Side-chain recognition between a nanobody and a bacterial YlbF family regulator

The target was a bacterial regulator of the YlbF family, possibly a single domain of the protein. Its site lay mostly on helices that mixed hydrophobic, polar and charged side chains. The binder was a 119-residue nanobody with three recognition loops, CDR1 to CDR3. Every structure and binding outcome described here was computed rather than measured.

Target sequence: MDIIKMAREMGKEIQKSEIYANLNAAKKNNDEDEQLQDLIGQFNLKRIAINNQINDNQKHDEDEMRKLDSELKEIYNKILTNENMAAYNDAKNAMDDLMNQVSTILMHSVNGADPETCPSKQESGCSGSCSSCSGCH

Starting nanobody: QVQLQESGGGLVQSGGSLRLSCAASRNRPVPLSMGWYRQAPGNQRELVASILINDSTKYVDSVKGRFTISRDIAENTVYLQMNSLNPEDTAVYYCKGTDFPFYDGYDYWGKGTQVTVSS

Backbone model:
Amino acid sequence: MDIIKMAREMGKEIQKSEIYANLNAAKKNNDEDEQLQDLIGQFNLKRIAINNQINDNQKHDEDEMRKLDSELKEIYNKILTNENMAAYNDAKNAMDDLMNQVSTILMHSVNGADPETCPSKQESGCSGSCSSCSGCH
Amino acid sequence: QVQLQESGGGLVQSGGSLRLSCAASRNRPVPLSMGWYRQAPGNQRELVASILINDSTKYVDSVKGRFTISRDIAENTVYLQMNSLNPEDTAVYYCKGTDFPFYDGYDYWGKGTQVTVSS
């Protein structure tokens, strides 16, 4: 069997998966969630306001900067706890985990391990859920 | 274009300390995540420490208790305090920033700074 043909078949199976469907549904739900989109807009405006104060050549008011930072953190936490954003993050983590498991098996196979029995997860806790993997092969 | 400026690398004896700094450009909003990664010869780039905009932090196990990541919002700068250094910490250290536009997140990297720990 052609390795490239098998990779194309894997791609088709990924697109049939519940993981893929959940990720696409979560993106759509985020787009349609008006409260979430309003929070994202507020968050971005606050980031810009903080950046403008950083770039102002006048002396920084540390109390005002601390207040702005606190408000930014509060908005960020509201975004993270939004049900639709939480579902998106879960769906994205599941897809990343699937891709990392596939990649790990392939790397062990190239190194001579038995593909049937080799580990599918890295030891360092960087498996699947890392947005920036460190300690993964 | 690279929008991160790293500093603080160099040569240090085992048991010593270094403090890395990463200043984000004035032309970018405050990033959602900032982090430090390192790459030793023959190894893949690995996470060392990261900090989110809500001050939540992550560390790789090998540096817990020795390294501390922090940020200064007024200076738009992230620091990595590295204590009790040993030769295994020798690597090029990269600063990474992440904008999180909630669908199209992307990463941007500094040029790296060499940290060398002699025995």

Numbering runs sequentially along each chain and follows no antibody scheme. All changes were in the binder, and each mutant was built on, and compared with, the current lead, initially the starting nanobody.

1. Asp55 to Lys, in CDR2, was predicted to underperform the current lead. The aspartate had formed a salt bridge with target Lys73, despite lying near the like-charged target Asp69. The mutant could not be placed reliably on the target. Reversing the charge probably cost more at Lys73 than it could gain at Asp69.

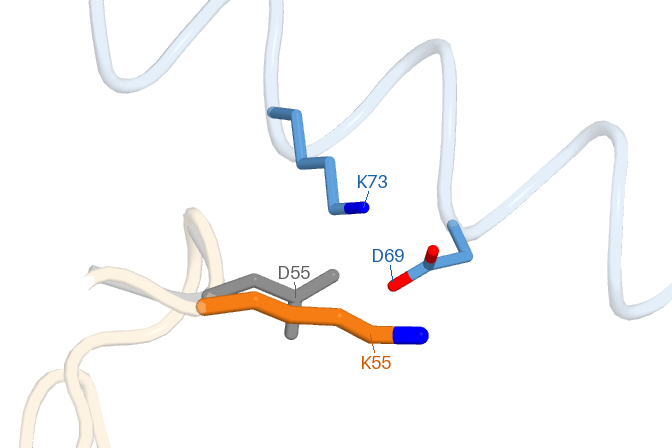
Asp55 to Lys beside target Asp69 and Lys73, with the old side chain gray, the new one orange and target residues blue. Here and below, any dashes link polar atoms that lie close in one sampled model; some don't hold up in repeat predictions, and the text doesn't count them.

2. With Pro29 to Leu, in CDR1, the modelled association seemed to improve. Proline had rested against target Arg47 alone, whereas leucine also reached target Ile48 and Asn51. Its longer, branched side chain apparently covered more of this helix face. The mutant became the current lead.

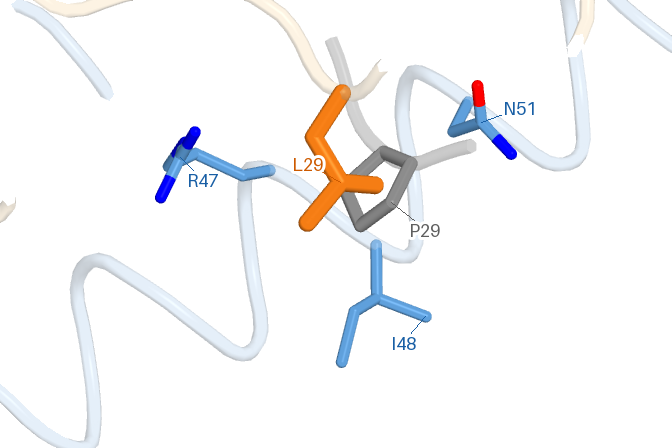
Pro29 to Leu with target Arg47, Ile48 and Asn51.

3. For Leu29 to Pro with Leu32 to Phe, both in CDR1, predicted binding deteriorated sharply. No dependable pose emerged. Because Pro29 merely restored the starting residue, suspicion fell on Phe32. Leucine there had fitted against target Phe43 and Tyr76, and a rigid ring may have been too bulky for that space.

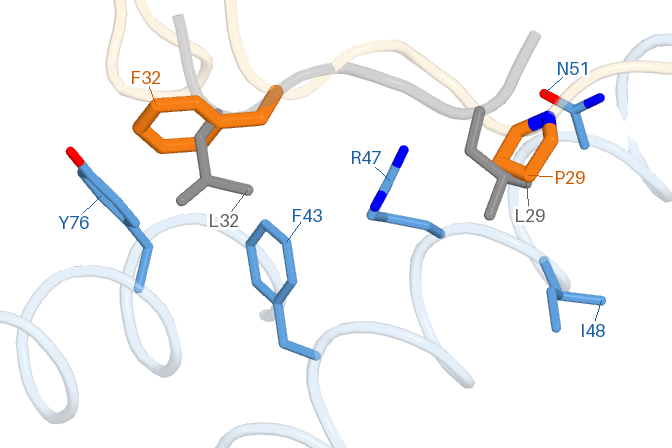
Leu29 to Pro and Leu32 to Phe with target Phe43, Arg47, Ile48, Asn51 and Tyr76.

4. Phe102 to Gly with Tyr103 to Pro, in CDR3, likely made a tighter binder, according to the prediction. Phe102 had covered target Ile40, Phe43, Tyr76, Ile79 and Met85, while glycine only grazed target Met85 and Tyr88. Pro103 gave up the tyrosine's hydrogen bonds to target Asp31 and Gln37 but lay against target Lys27, Asn30 and Tyr88. Meanwhile, binder Phe100 reached target Phe43, and binder Pro101 settled on Phe43 and Ile79. The loop seemed to have found another way to cover the hydrophobic patch, though neither change could be credited alone. Both were carried forward.

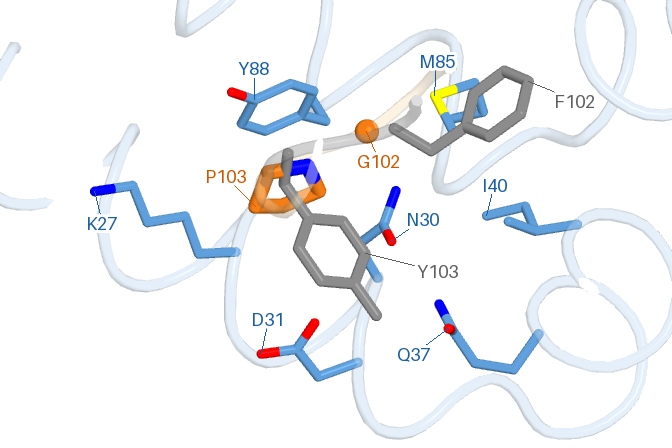
Phe102 to Gly and Tyr103 to Pro with target Lys27, Asn30, Asp31, Gln37, Ile40, Met85 and Tyr88.

5. Arg28 to Lys in CDR1, with Gly102 to Glu, weakened predicted binding. Either basic residue at 28 only brushed target Asn51, and Glu102 found no consistent partner. The pose shifted, and binder Asp99 lost its backbone hydrogen bond to target Arg47. Glutamate may have disturbed a loop shape that glycine allowed, but its effect was not isolated.

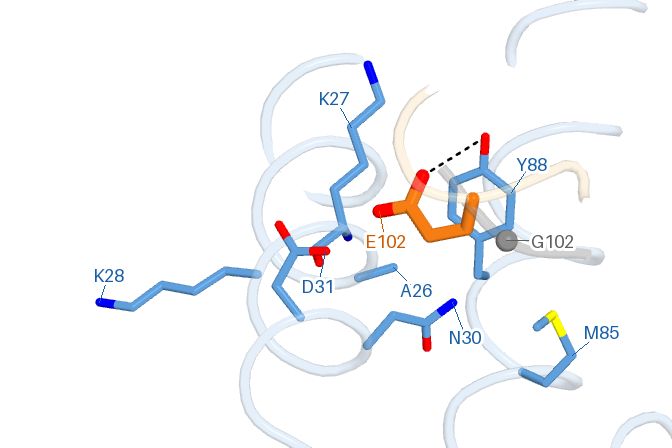
Gly102 to Glu with target Lys27, Asn30, Asp31, Met85 and Tyr88.

6. Leu29 to Phe with Pro103 to Tyr was predicted to fall far short of the current lead. The model gave no trustworthy arrangement of the chains. Phenylalanine may have fitted poorly where leucine met target Arg47, Ile48 and Asn51. Equally, Tyr103, accommodated earlier beside Phe102, may not have suited the rearranged loop.

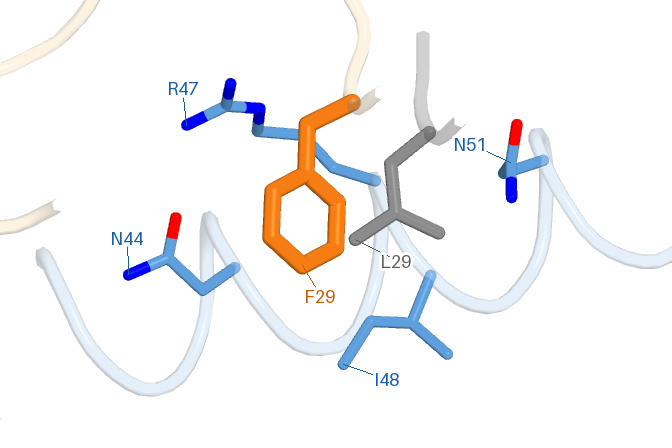
Leu29 to Phe with target Asn44, Arg47, Ile48 and Asn51.

7. With Pro101 to Ile, in CDR3, the computed association appeared to deteriorate. Isoleucine kept target Ile79 and Met85 but exchanged target Phe43 for Tyr76, and binder Phe100 also left Phe43. Hydrophobicity alone was evidently insufficient, and proline's backbone constraint may have held the loop against Phe43.

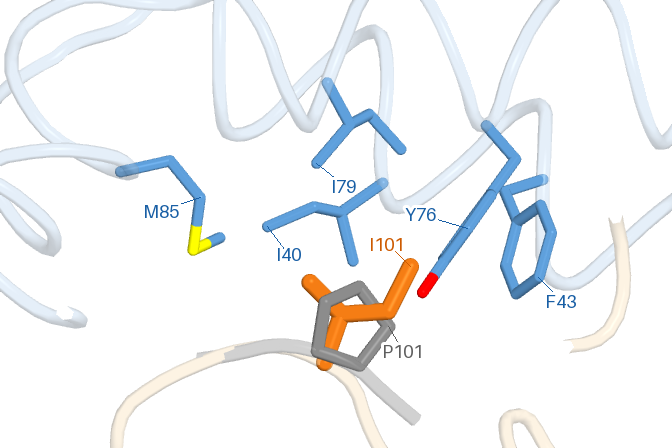
Pro101 to Ile with target Ile40, Phe43, Tyr76, Ile79 and Met85.

8. For Gly102 to Tyr with Pro103 to Gln, predicted binding declined. Tyr102 took over the proline's place on target Lys27, Asn30 and Tyr88, leaving Gln103 to skim target Ile40 and Asn44. Binder Pro101 came off target Phe43 and Ile79, and Asp99 lost its backbone hydrogen bond to target Arg47. The ring's new contacts seemed to come at its neighbours' expense.

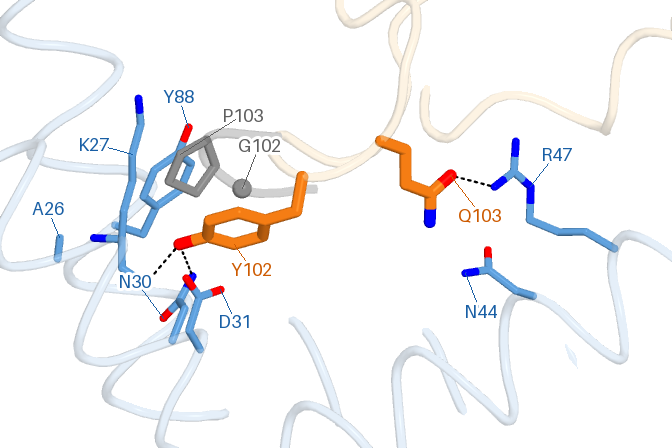
Gly102 to Tyr and Pro103 to Gln with target Lys27, Asn30, Asn44, Arg47 and Tyr88, the old binder laid onto the new pose.

9. Asp99 to Gly, in CDR3, was expected to give a much looser binder. The backbone hydrogen bond to target Arg47 survived, but the salt bridge to it vanished. Relief of a like-charge approach between binder Asp104 and target Asp31 did not compensate. This single change pointed to the ion pair as an anchor, although glycine's flexibility may have added to the loss.

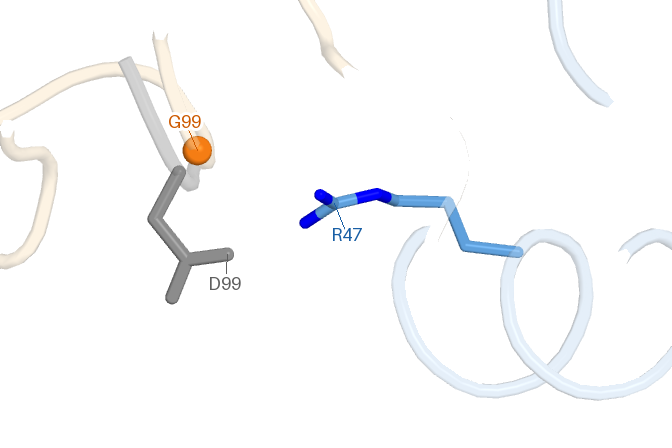
Asp99 to Gly with target Arg47.

10. Ile53 to Glu in CDR2, with Pro103 to Glu, greatly weakened predicted binding. The complex could not be modelled with confidence. Ile53 had lain on target Leu72 and Tyr76, a poor environment for a carboxylate, while Pro103 had sat near the acidic target Asp31. Either new charge could have been responsible.

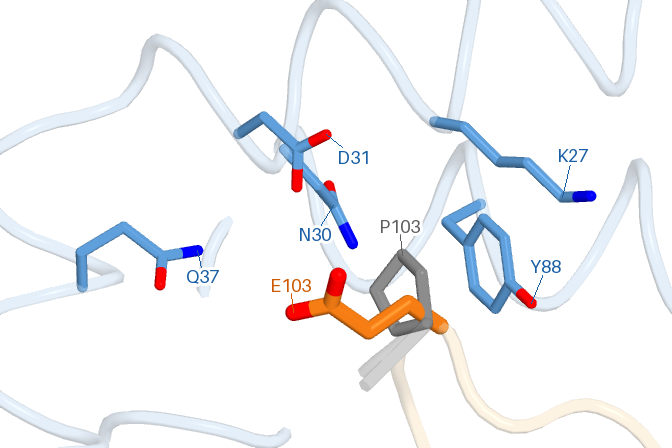
Pro103 to Glu with target Lys27, Asn30, Asp31, Gln37 and Tyr88.

11. Leu32 to Phe, Asp55 to Leu and Pro103 to Ile together were predicted to underperform the current lead by a wide margin. The binder's position was left uncertain. The mutant put a ring back beside target Tyr76, removed the acid that paired with target Lys73, and released proline's constraint on CDR3. Their separate costs could not be resolved.

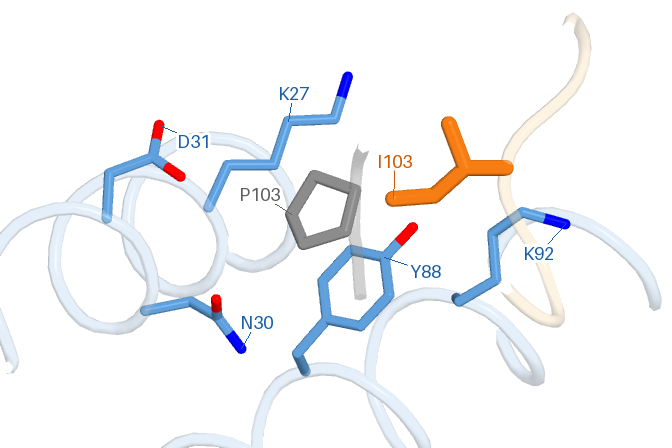
Pro103 to Ile with target Lys27, Asn30, Asp31, Tyr88 and Lys92, the mutant laid onto the earlier design's pose.

12. With Leu32 to Arg, the modelled association seemed to worsen. Leucine had touched target Tyr76, whereas arginine lay against target Arg47, and binder Pro101 lost target Met85. A long cation beside another cation was plausibly a poor exchange for nonpolar contact with an aromatic ring.

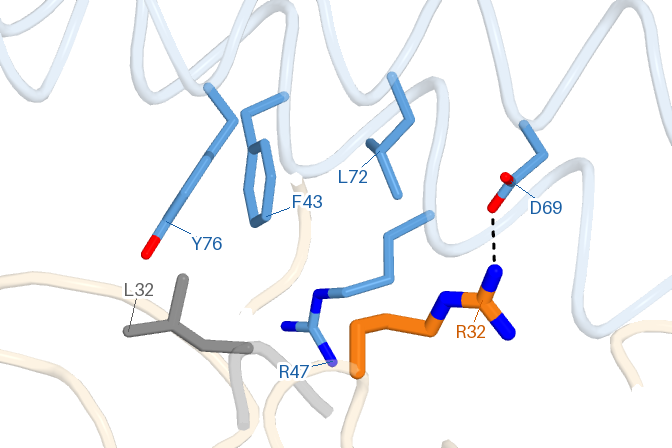
Leu32 to Arg with target Phe43, Arg47, Asp69, Leu72 and Tyr76.

13. For Pro101 to Tyr, predicted binding fell. Tyrosine left target Phe43, Ile79 and Met85 for target Asn30 and Tyr88, and hydrogen-bonded to target Asp31 and Gln37. Binder Phe100 moved onto Ile79 and Met85, but Pro103 lost target Lys27 and Asp99 lost its backbone bond to target Arg47. As with isoleucine, replacing this proline appeared to unsettle the loop, and new hydrogen bonds did not repay the cost.

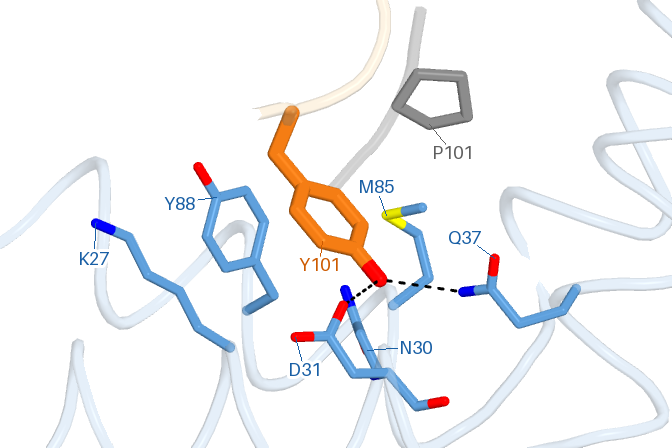
Pro101 to Tyr with target Lys27, Asn30, Asp31, Gln37, Met85 and Tyr88, the old binder laid onto the new pose.

14. Leu29 to Thr with Gly102 to Arg likely made a far looser binder, as modelled. The shorter threonine kept target Arg47 but not Ile48 or Asn51, and Arg102 made no lasting contact. Binder Val30 lost its backbone hydrogen bond to Arg47, while Phe100 and Pro101 lost target Phe43 and Met85, respectively. Both loops seemed to suffer, so neither change could take sole blame.

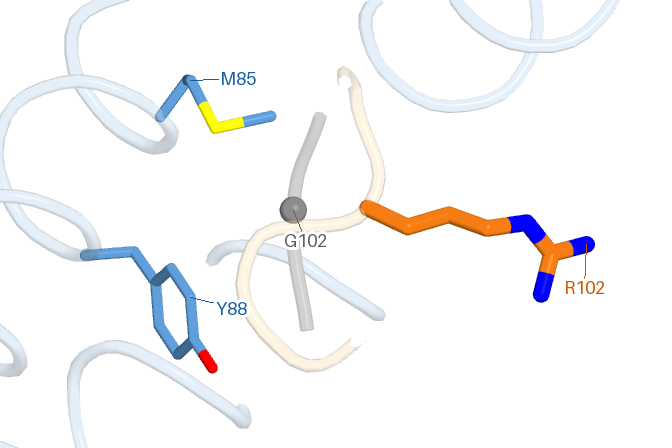
Gly102 to Arg with target Met85 and Tyr88.

15. Leu32 to Val strengthened predicted binding. Valine touched both target Phe43 and Tyr76, where leucine in the current lead had reached only Tyr76. Binder Phe100 moved from Phe43 to target Asn44, and Val30 and Pro101 lost target Ile50 and Met85, respectively. A compact nonpolar side chain probably nestled better against these rings than leucine, phenylalanine or arginine. The mutant became the current lead.

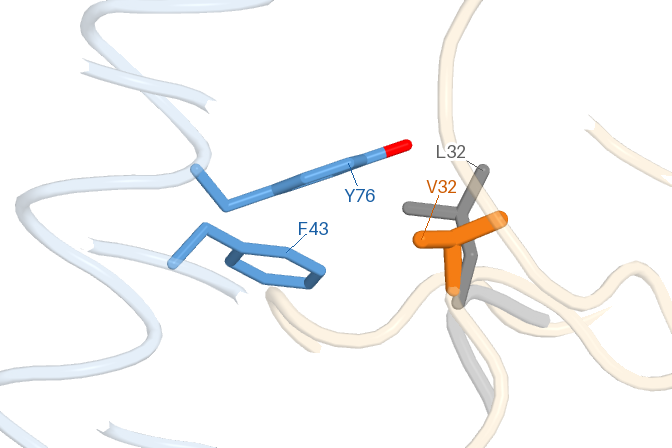
Leu32 to Val with target Phe43 and Tyr76.

16. Val32 to Thr with Asn54 to Glu, in CDR2, was predicted to underperform the current lead. Threonine kept valine's contacts but brought a hydroxyl to the aromatic surface. Glu54 stayed on target Tyr76 yet lacked the asparagine's hydrogen bond to target Asn77. Either the added polarity or the missing bond could have explained the decline.

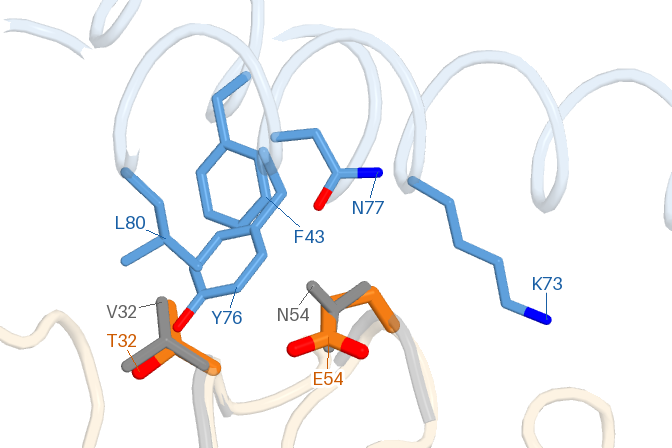
Val32 to Thr and Asn54 to Glu with target Phe43, Lys73, Tyr76, Asn77 and Leu80.

17. With Val30 to Pro, in CDR1, the computed association seemed to hold. Proline preserved the backbone hydrogen bond to target Arg47 and also leaned on that residue, while binder framework Ile73 gained target Ile50. The added contacts brought no clear advantage, and the current lead was kept.

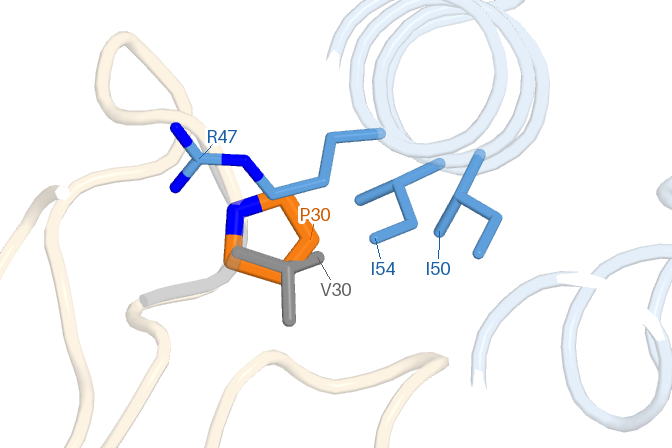
Val30 to Pro with target Arg47, Ile50 and Ile54.

18. For Arg28 to Thr, Val30 to Pro and Phe100 to Gly together, predicted binding improved. Thr28, like arginine, scarcely met target Asn51. Pro30 kept the backbone bond and lay on target Arg47 and Ile50. Gly100 gave up the phenylalanine's packing on target Asn44 and Arg47, while binder Arg26 gained a hydrogen bond and packing with target Asn55. Since Pro30 alone had been neutral, the gain presumably needed one or both other changes, perhaps because shedding bulk let the loops settle. All three were retained.

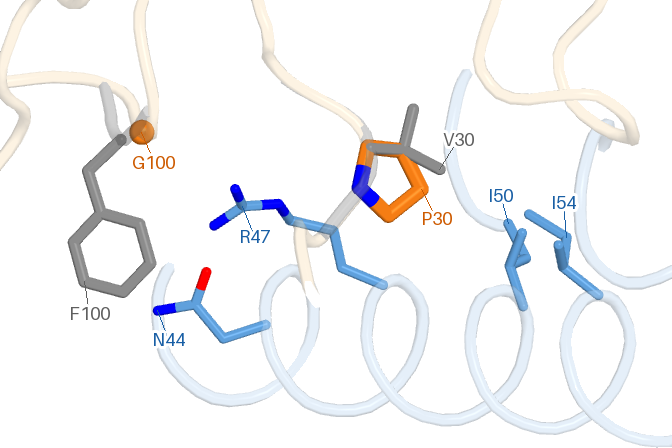
Val30 to Pro and Phe100 to Gly with target Asn44, Arg47, Ile50 and Ile54.

That mutant was the best design overall, with a confidently modelled interface and far better predicted binding than the start. It carried Thr28, Leu29, Pro30, Val32, Gly100, Gly102 and Pro103.

Final nanobody: QVQLQESGGGLVQSGGSLRLSCAASRNTLPPVSMGWYRQAPGNQRELVASILINDSTKYVDSVKGRFTISRDIAENTVYLQMNSLNPEDTAVYYCKGTDGPGPDGYDYWGKGTQVTVSS

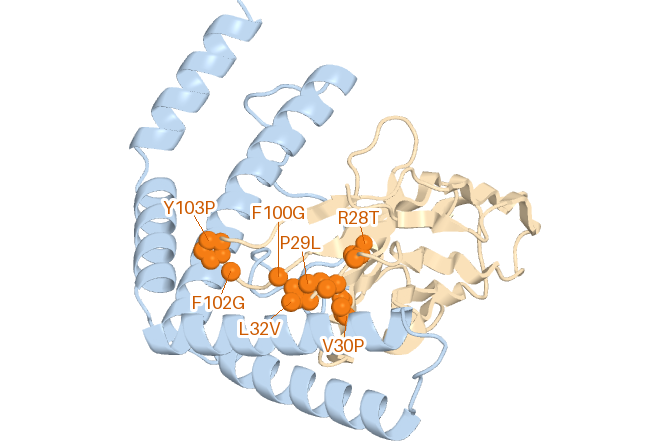
The final complex, with the target pale blue, the binder pale orange and side chains that differ from the start as orange spheres.

The predictions favored a binder that engaged target Arg47 from two loops, with an acid at binder 99, backbone hydrogen bonds from 30 and 99, and leucine at 29 extending to target Ile48 and Asn51. On the hydrophobic patch around target Phe43, Tyr76 and Ile79, they favored compact nonpolar residues: valine at binder 32, isoleucine at 53 and proline at 101. Binder Asp55 and Asn54 supplied polar partners for target Lys73 and Asn77. Binder Pro103, against target Lys27, Asn30 and Tyr88, and the glycines at 100 and 102 were favored only as parts of combined changes. Binder Arg26 and framework Gln44, Val60, Asp61, Arg71 and Ile73 added contacts but were never varied.

The predictions disfavored losing the acid at binder 99, reversing the charge at 55, placing a large or charged residue at 32, and replacing Pro101 with isoleucine or tyrosine. Every mutant that replaced Gly102 or Pro103 also fared worse, though always alongside other changes. Overall, the models favored well-placed charge pairs and closely fitting loops over added side-chain bulk.